Designing a minibinder against an ACT domain-containing protein

Our target is an ACT domain-containing protein from Eubacteriales.

The target sequence: MIKQVSVFLENKKGRLSEALEILHKNDINLRSLTIAETTDYGILRLIPNKPEQAAEKLKEAGFVVNQTKVLAIEVNDSPGSMLTVIKGLSMSDIDIEYSYCCLPVHEHKVVIILKVSDSEKAIELLRQSSCAKLIEAEAFA

The starting binder: GRAAIERLLELWEIAESVARQAPDSEAFQERLRKQAPAYKRVIAAGKRGEPSPEFKAVEDEMVDIIKDSPEDIKRARQ

Modelled complex:
């Protein structure tokens, strides 16, 4: 599993730039950045190469921050690959709470981030899959 | 919808993380504890695909809880 850094943004426009500047100053690269937002707040989701340092530096700057363990899976960039993985998880009674894309590690592959209801069960199922490969934190260093 | 439930799940995770970092903040702990039953009802309804009249109130209170988080308490500790 890898670490996602979640950042609460009350005034997301001004605070987003500030958060990104902090990461830049500390030589922290992002493999993915998404925002889940409403009119009054946002939640910034980050996949940094240095998640503990990213969280620490953002906290020092006054951001409310959390680290969440997520799965990173690599699948072939083809129409059936992701569907097979999703169906396998669903048939095993594993809910996907949310998902999003991440920068690829290998050509002709896509990396998907998954937050699931049962991580241990999902890992076991994914290790047996012929069409998905678990990505470890070292791949993002 | 689905995106709204995802945001509420994350708000709760953030608030729990704050609670772990500030175990001595009785006010924060109490506010979060008082919201847990309503949060659980809203999440359960959302997973069933059902509307919840409590959703907006729970979301707003979770945002307020996080806004009133230990940043103020951290300042007081110095």
């Amino acid at each position: 599993m890898i670490k996602q850094v979640s950042v609460f943004l009350e005034n997301k426009k001004g605070r987003l730039s500030e958060a990104l500047e902090i990461l830049h100053k500390n030589d922290i690269n992002l493999r993915s950045l998404t925002i889940a937002e409403t009119t009054d707040y946002g939640i910034l989701r980050l996949i940094p190469n240095k998640p503990e340092q990213a969280a620490e530096k953002l906290k020092e700057a006054g951001f409310v921050v959390n680290q969440t363990k997520v799965l990173a899976i690599e699948v072939n960039d083809s129409p059936g690959s992701m569907l097979t993985v999703i169906k396998g998880l669903s048939m095993s009674d594993i809910d996907i709470e949310y998902s999003y894309c991440c920068l690829p590690v290998h050509e002709h592959k896509v990396v998907i981030i998954l937050k699931v209801s049962d991580s241990e069960k999902a890992i076991e199922l994914l290790r047996q899959s012929s069409c998905a490969k678990l990505i470890e934190a070292e791949a993002f260093a | 919808g689905r995106a709204a439930i995802e945001r509420l799940l994350e708000l709760w995770e953030i608030a729990e993380s704050v609670a772990r970092q500030a175990p001595d903040s009785e006010a924060f702990q109490e506010r979060l504890r008082k919201q847990a039953p309503a949060y659980k009802r809203v999440i359960a309804a959302g997973k069933r695909g059902e509307p919840s009249p409590e959703f907006k109130a729970v979301e707003d209170e979770m945002v307020d809880i996080i806004k009133d988080s230990p940043e103020d308490i951290k300042r007081a500790r110095q």

Every structure and binding change we discuss comes from a computer prediction, with nothing measured in the lab.

We begin with L11E+S69E. In the binder's first helix, Leu11 rests against the target's Phe8, Tyr41 and Ile43, while Ser69, in the third helix, grazes target Val64. Relative to the starting design, our template, the pair is predicted to strongly disfavor complex formation. No reliable pose emerges. Burying a charge against that hydrophobic patch is the likely cost, though the edits are not tested apart.

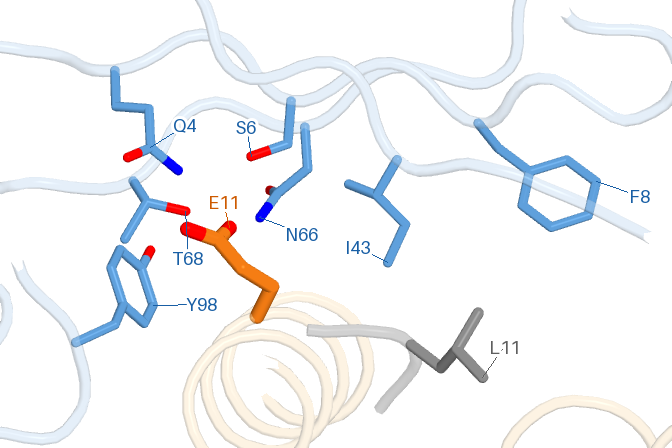
L11E laid onto the earlier design's pose near target Phe8 and Ile43, with the old side chain gray, the new one orange and target residues blue. Dashes in these pictures mark polar contacts in a single prediction; the description keeps to bonds found in a majority of the models.

Next is R7L+L9V, both in the first helix. Arg7 lies along target Ala36, Glu37 and Thr38 and hydrogen-bonds to Tyr41, while binder Leu9 touches target Glu97. With these edits, the binder is predicted to bind about as tightly, so the template stays. Leu7 loses the hydrogen bond but reaches target Ile43, and Val9 makes no lasting contact. Nonpolar bulk may be able to stand in for the arginine.

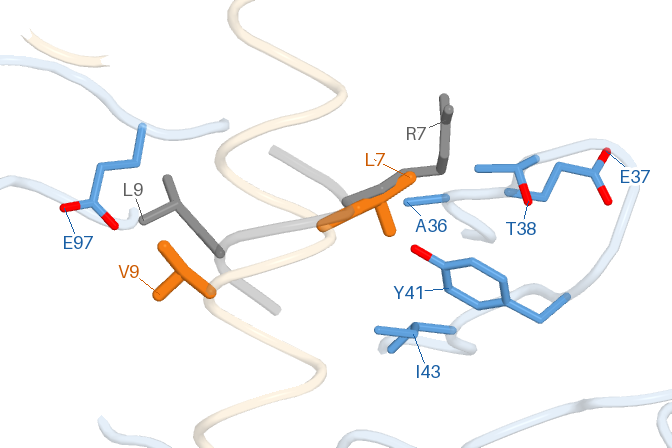
R7L+L9V, with target Ala36, Glu37, Thr38, Tyr41, Ile43 and Glu97.

Now take R2K+K67H. The binder's Arg2 hydrogen-bonds to the backbone of target Ile96, and its Lys67, in the third helix, leans on target Phe8 and Glu10. Following the edits, the modelled complex shows essentially unchanged binding, and we keep the template. Lys2 lets go of the target and His67 retains only Phe8, suggesting that the lost contacts contribute little.

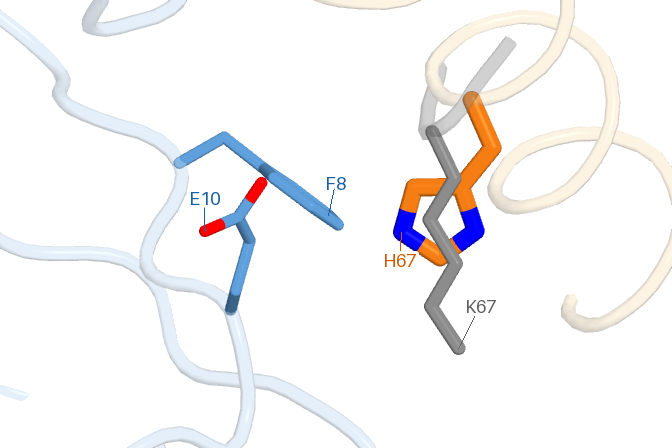
K67H, with target Phe8 and Glu10.

Then comes E13N. Glu13, in the binder's first helix, forms a salt bridge with target Lys115 but also sits near the like charge of target Glu97. The edit seems to leave predicted complex formation about where it was, and is not adopted. Asn13 only brushes target Asn66. Removing the charge takes away an attraction and a repulsion, which may cancel.

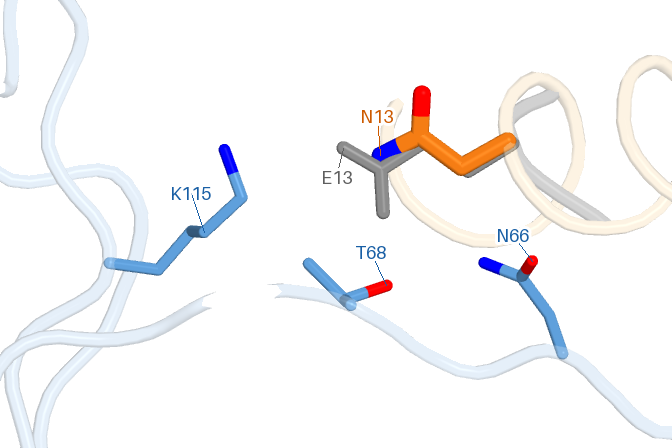
E13N, with target Asn66, Thr68 and Lys115.

In R2K+R7A, we revisit the binder arginines that hydrogen-bond to the target's Ile96 backbone and to its Tyr41. The variant is predicted to bind less tightly and is set aside. Lys2 again has no steady partner, and Ala7 hardly reaches the surface the arginine covered. Since R2K was tolerated in another pairing, the lost bulk at position 7 is the likelier cause.

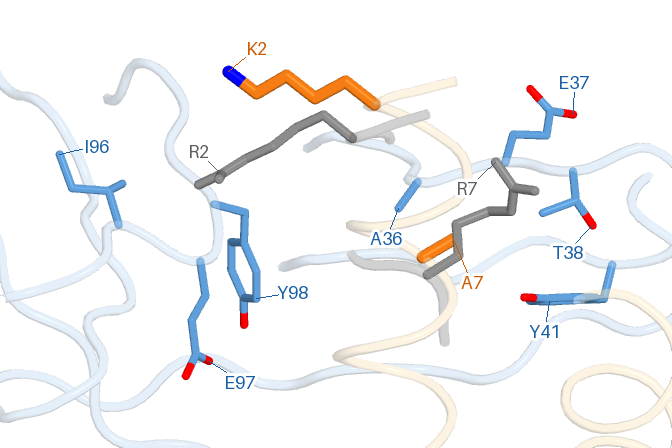
R2K+R7A, with target Ala36, Glu37, Thr38, Tyr41 and Ile96.

We turn to E6D+E13P, in the first helix, where Glu6 lies against target Tyr98 and Glu13 pairs with target Lys115. The modelled complex shows impaired binding, so the template stands. Asp6 gains a salt bridge to target Arg45, but Pro13 scarcely touches the target, and the binder's Ile14 and Ser17 lose contacts. Proline lacks the backbone NH a helix needs, so it may unsettle this stretch.

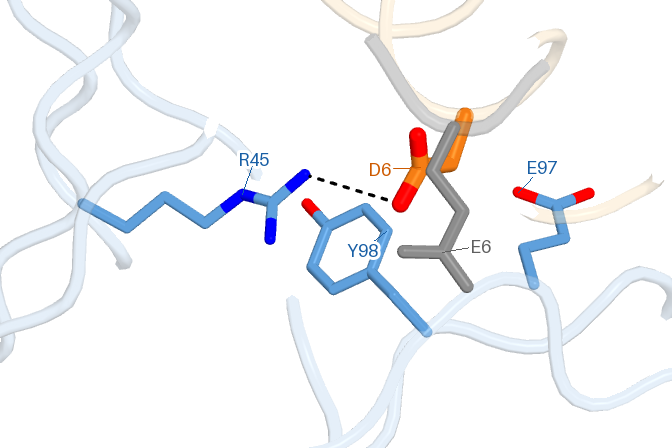
E6D, with target Arg45, Glu97 and Tyr98.

Our next round is I14L. The binder's Ile14, midway along the first helix, touches only Ile43 on a target strand. Relative to the template, the edit is predicted to favor complex formation, and this becomes the new template. Leu14 keeps Ile43 and also reaches the target's Phe8, Val64, Val65 and Asn66. Leucine branches farther from the backbone than isoleucine, which probably lets it fill this site more completely.

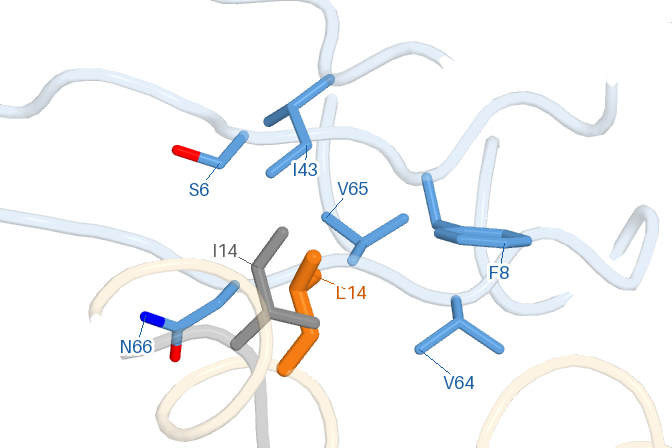
I14L, with target Phe8, Ile43, Val64, Val65 and Asn66.

Farther along that helix we try Q21E, where the binder's glutamine now rests against target Lys59. With this edit, the binder appears in the model to bind less tightly, and we keep the glutamine. Glu21 does form a salt bridge with Lys59. Exposed ion pairs often gain little over contact with water, but the contacts do not clearly explain a loss.

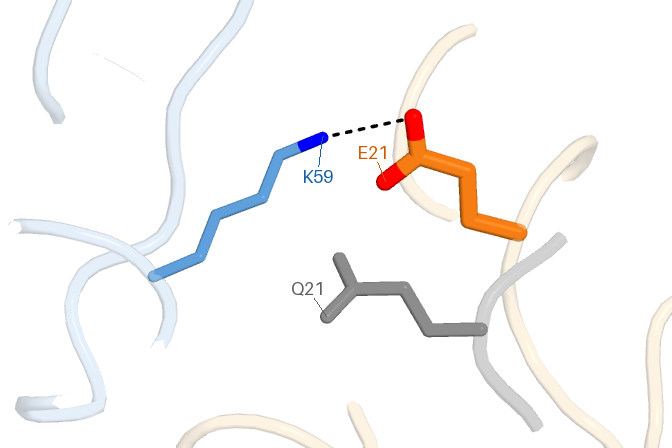
Q21E, with target Lys59.

We move to the third helix for P70N+K74L. Pro70 just skims Gly62 in a target loop, and Lys74 has no steady partner. Following these edits, the complex shows improved predicted binding, and both join the template. Asn70 hydrogen-bonds to the Gly62 backbone and sits against target Val64, while Leu74 grazes Gly62. The new bond and a more regular helix could both help, though neither edit is tested alone.

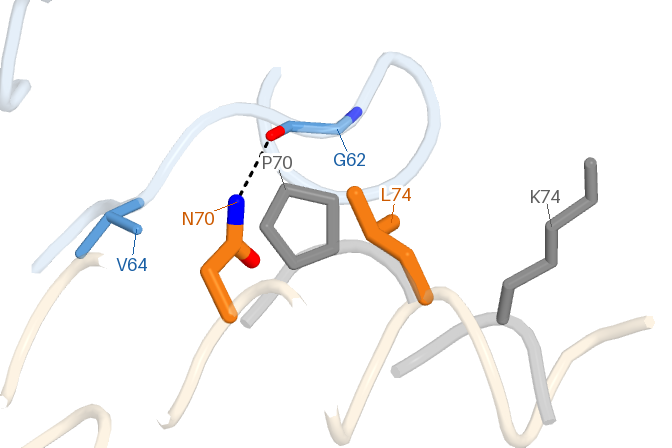
P70N+K74L, with target Gly62 and Val64.

Next is L11N, at the binder leucine that meets target Phe8, Tyr41 and Ile43. The edit is predicted to strongly disfavor complex formation, and the template stays. Asn11 touches and hydrogen-bonds to Tyr41 but gives up Phe8 and Ile43. Here a single edit isolates the position, and it suggests that a polar bond cannot repay the lost hydrophobic packing.

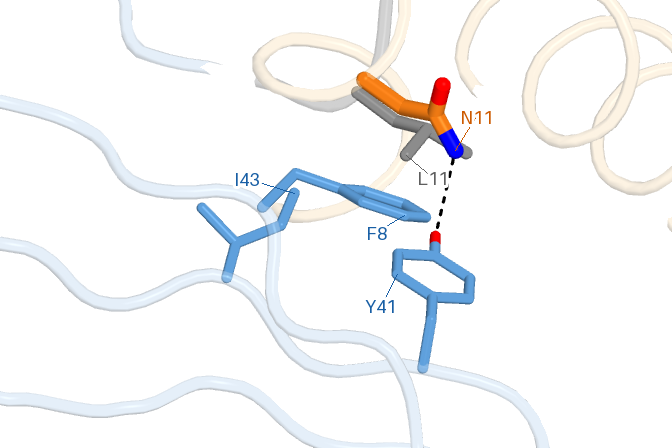
L11N, with target Phe8, Tyr41 and Ile43.

Now consider L14M+E59P. The binder's Leu14 currently sits among target Ser6, Ile43, Val64, Val65 and Asn66, and its Glu59, in the third helix, lies against target Tyr41 and hydrogen-bonds to it. The variant is predicted to bind far less tightly and is dropped. Met14 shifts toward target Val7 and Phe8, Pro59 loses touch, and binder Arg7 also releases Tyr41. A poorer fit, a disturbed helix or the lost hold on Tyr41 could each contribute.

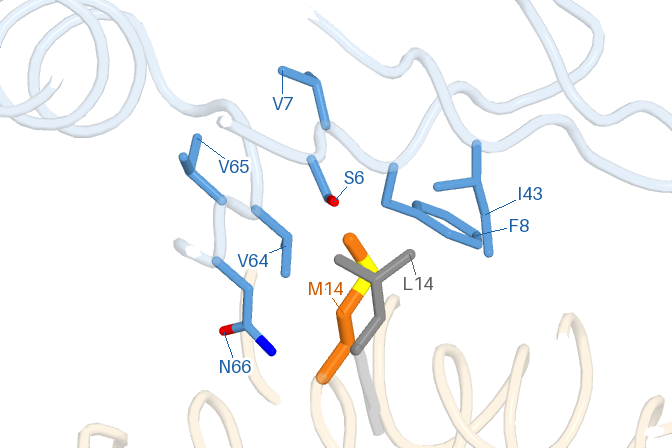
L14M, with target Ser6, Val7, Phe8, Ile43, Val64 and Asn66.

With R7P+E59L, we change the binder residues that hydrogen-bond to target Tyr41 from the first and third helices. The modelled complex shows severely impaired binding, so we keep the template. Pro7 touches only target Thr38, and Leu59 still meets Tyr41 but cannot hydrogen-bond to it. Losing both bonds while putting proline into a helix plausibly explains the drop, though we cannot divide the blame.

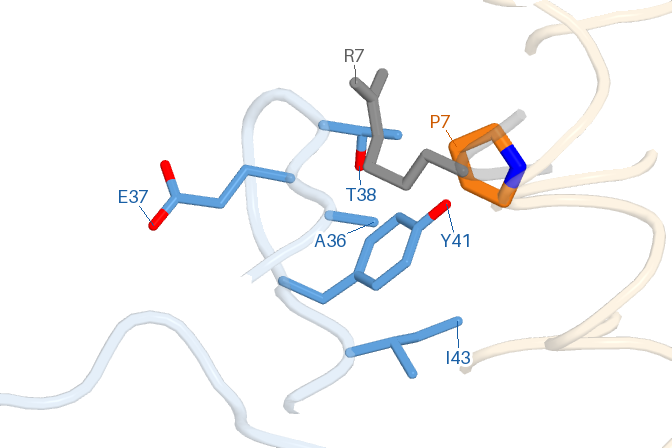
R7P, with target Ala36, Thr38 and Tyr41.

Then we have E6V+S17G in the first helix. Glu6 lies on target Tyr98, and Ser17 touches and hydrogen-bonds to target Asn66. Relative to the template, the pair seems to favor complex formation in the model, and both edits are carried forward. Val6 nestles against target Glu97 and Tyr98, while Gly17 makes no lasting contact. Removing a negative charge near Glu97 may be the benefit, but the glycine's share is unknown.

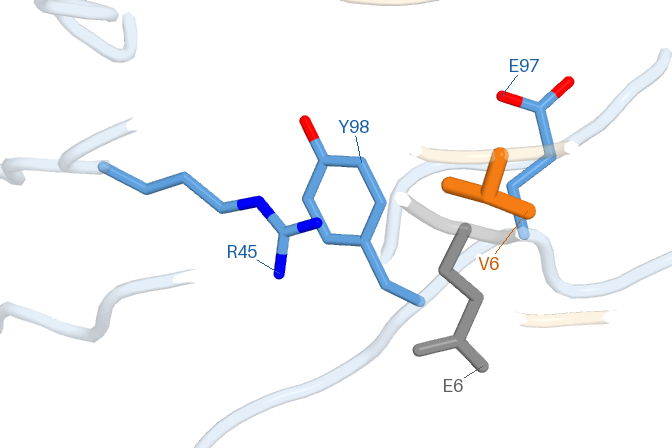
E6V, with target Arg45, Glu97 and Tyr98.

Next comes R7I+L9R. The binder's Arg7 now covers target Thr38 and Tyr41, hydrogen-bonding to the tyrosine, and its Leu9 grazes target Glu97. With these edits, the binder is expected to bind about as tightly, and the template holds. Ile7 sits against target Ala36 and Tyr41, and Arg9 forms a salt bridge with Glu97. Either the changes offset each other or neither polar interaction matters much.

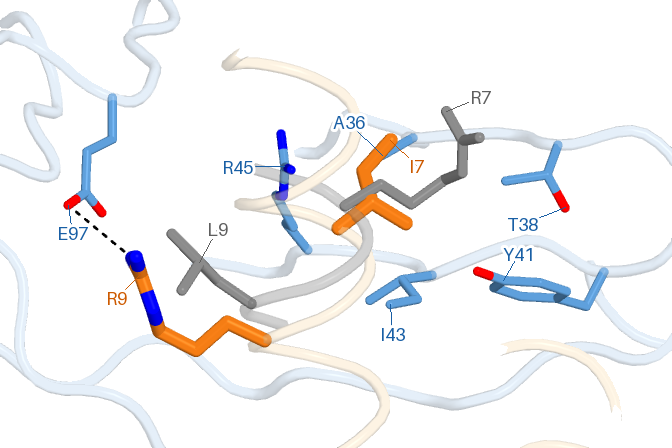
R7I+L9R, with target Ala36, Thr38, Tyr41 and Glu97.

In L11F+L14H, we replace the binder leucines that share target Phe8, with Leu11 also touching Tyr41 and Leu14 reaching Ile43 and Val64 through Asn66. Following the edits, predicted binding is greatly impaired, and the variant is dropped. The model finds no convincing pose. Rigid rings may not fit where the leucines did, and histidine adds polarity, but either edit could be responsible.

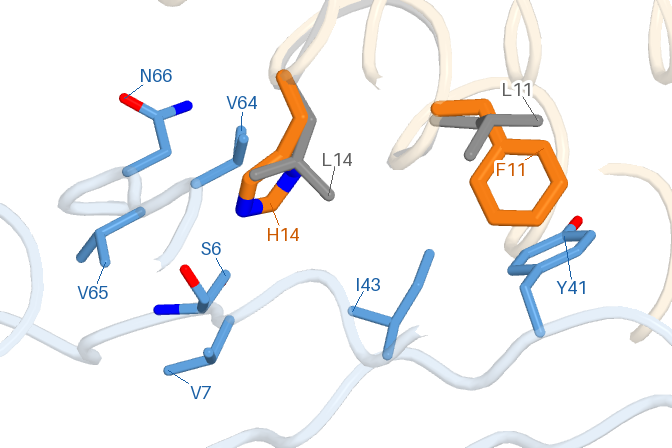
L11F+L14H laid onto the earlier design's pose, with target Tyr41, Ile43, Val64 and Asn66.

We go on to R2H+L14V. The binder's Arg2 now only skims target Asp95 through Glu97, while Leu14 fills its site by target Phe8, Ile43 and Val64. The pair is predicted to disfavor complex formation, so the template remains. His2 hydrogen-bonds to the Glu97 backbone, but Val14 barely reaches the leucine's partners. Valine, branched near the backbone like the original isoleucine, probably leaves the site underfilled.

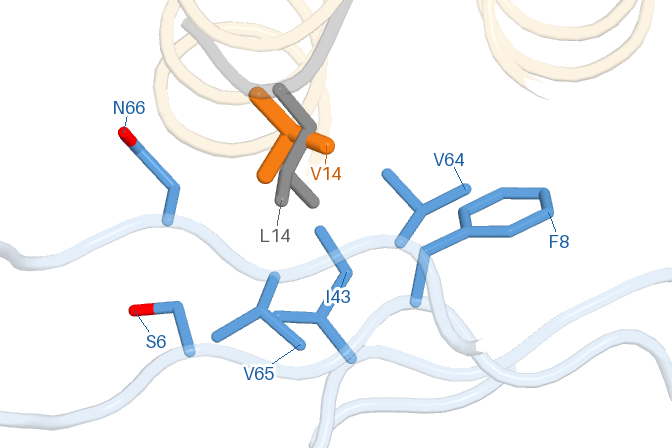
L14V, with target Phe8, Ile43, Val64 and Asn66.

We return to Q21E on the current template, where the binder's Gln21 only brushes target Lys59. This time the binder is predicted to bind about as tightly, and the edit is not adopted. Glu21 again forms the salt bridge, so in neither setting does that pairing bring a predicted gain.

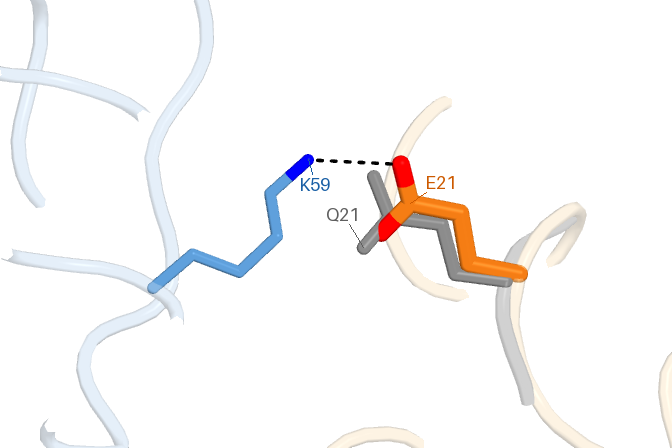
Q21E, with target Lys59.

Our best design therefore carries E6V+I14L+S17G+P70N+K74L. It has a confidently modelled interface and is predicted to bind far better than the start.

Its sequence: GRAAIVRLLELWELAEGVARQAPDSEAFQERLRKQAPAYKRVIAAGKRGEPSPEFKAVEDEMVDIIKDSNEDILRARQ

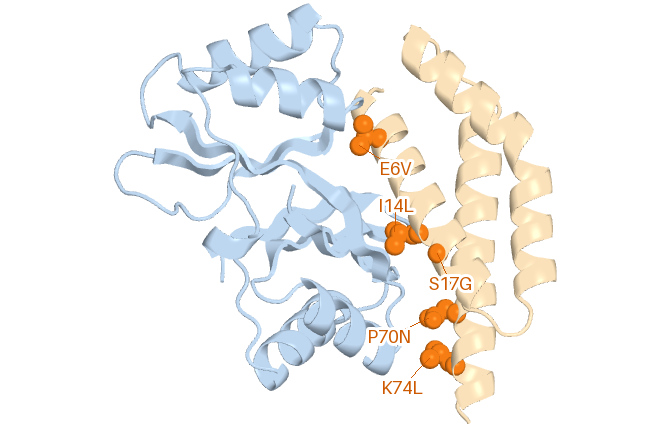
The whole final complex, with the target pale blue, the binder pale orange and the side chains that differ from the start as orange spheres.

So what does this target want? Above all, the predictions favor hydrophobic cover for its Phe8, Tyr41, Ile43 and Val64. Leucines at binder positions 11 and 14 supply it, supported by Val18, Val63 and Ile66. Position 7 seems to need bulk, whether arginine, leucine or isoleucine, and Glu59 is best kept for its hydrogen bond to target Tyr41. The binder's Glu10 holds a salt bridge to target Arg45, though no edit tests it.

Around that core, the predictions favor valine at binder position 6, against target Glu97 and Tyr98, and asparagine at 70, reaching the backbone of target Gly62, each gained alongside a second edit. They argue against polar residues at 11, a short side chain at 7 or 14, and new prolines in the contacting helices. Added salt bridges at the rim bring no predicted gain here, so the better prospect is a closer fit to the hydrophobic patch.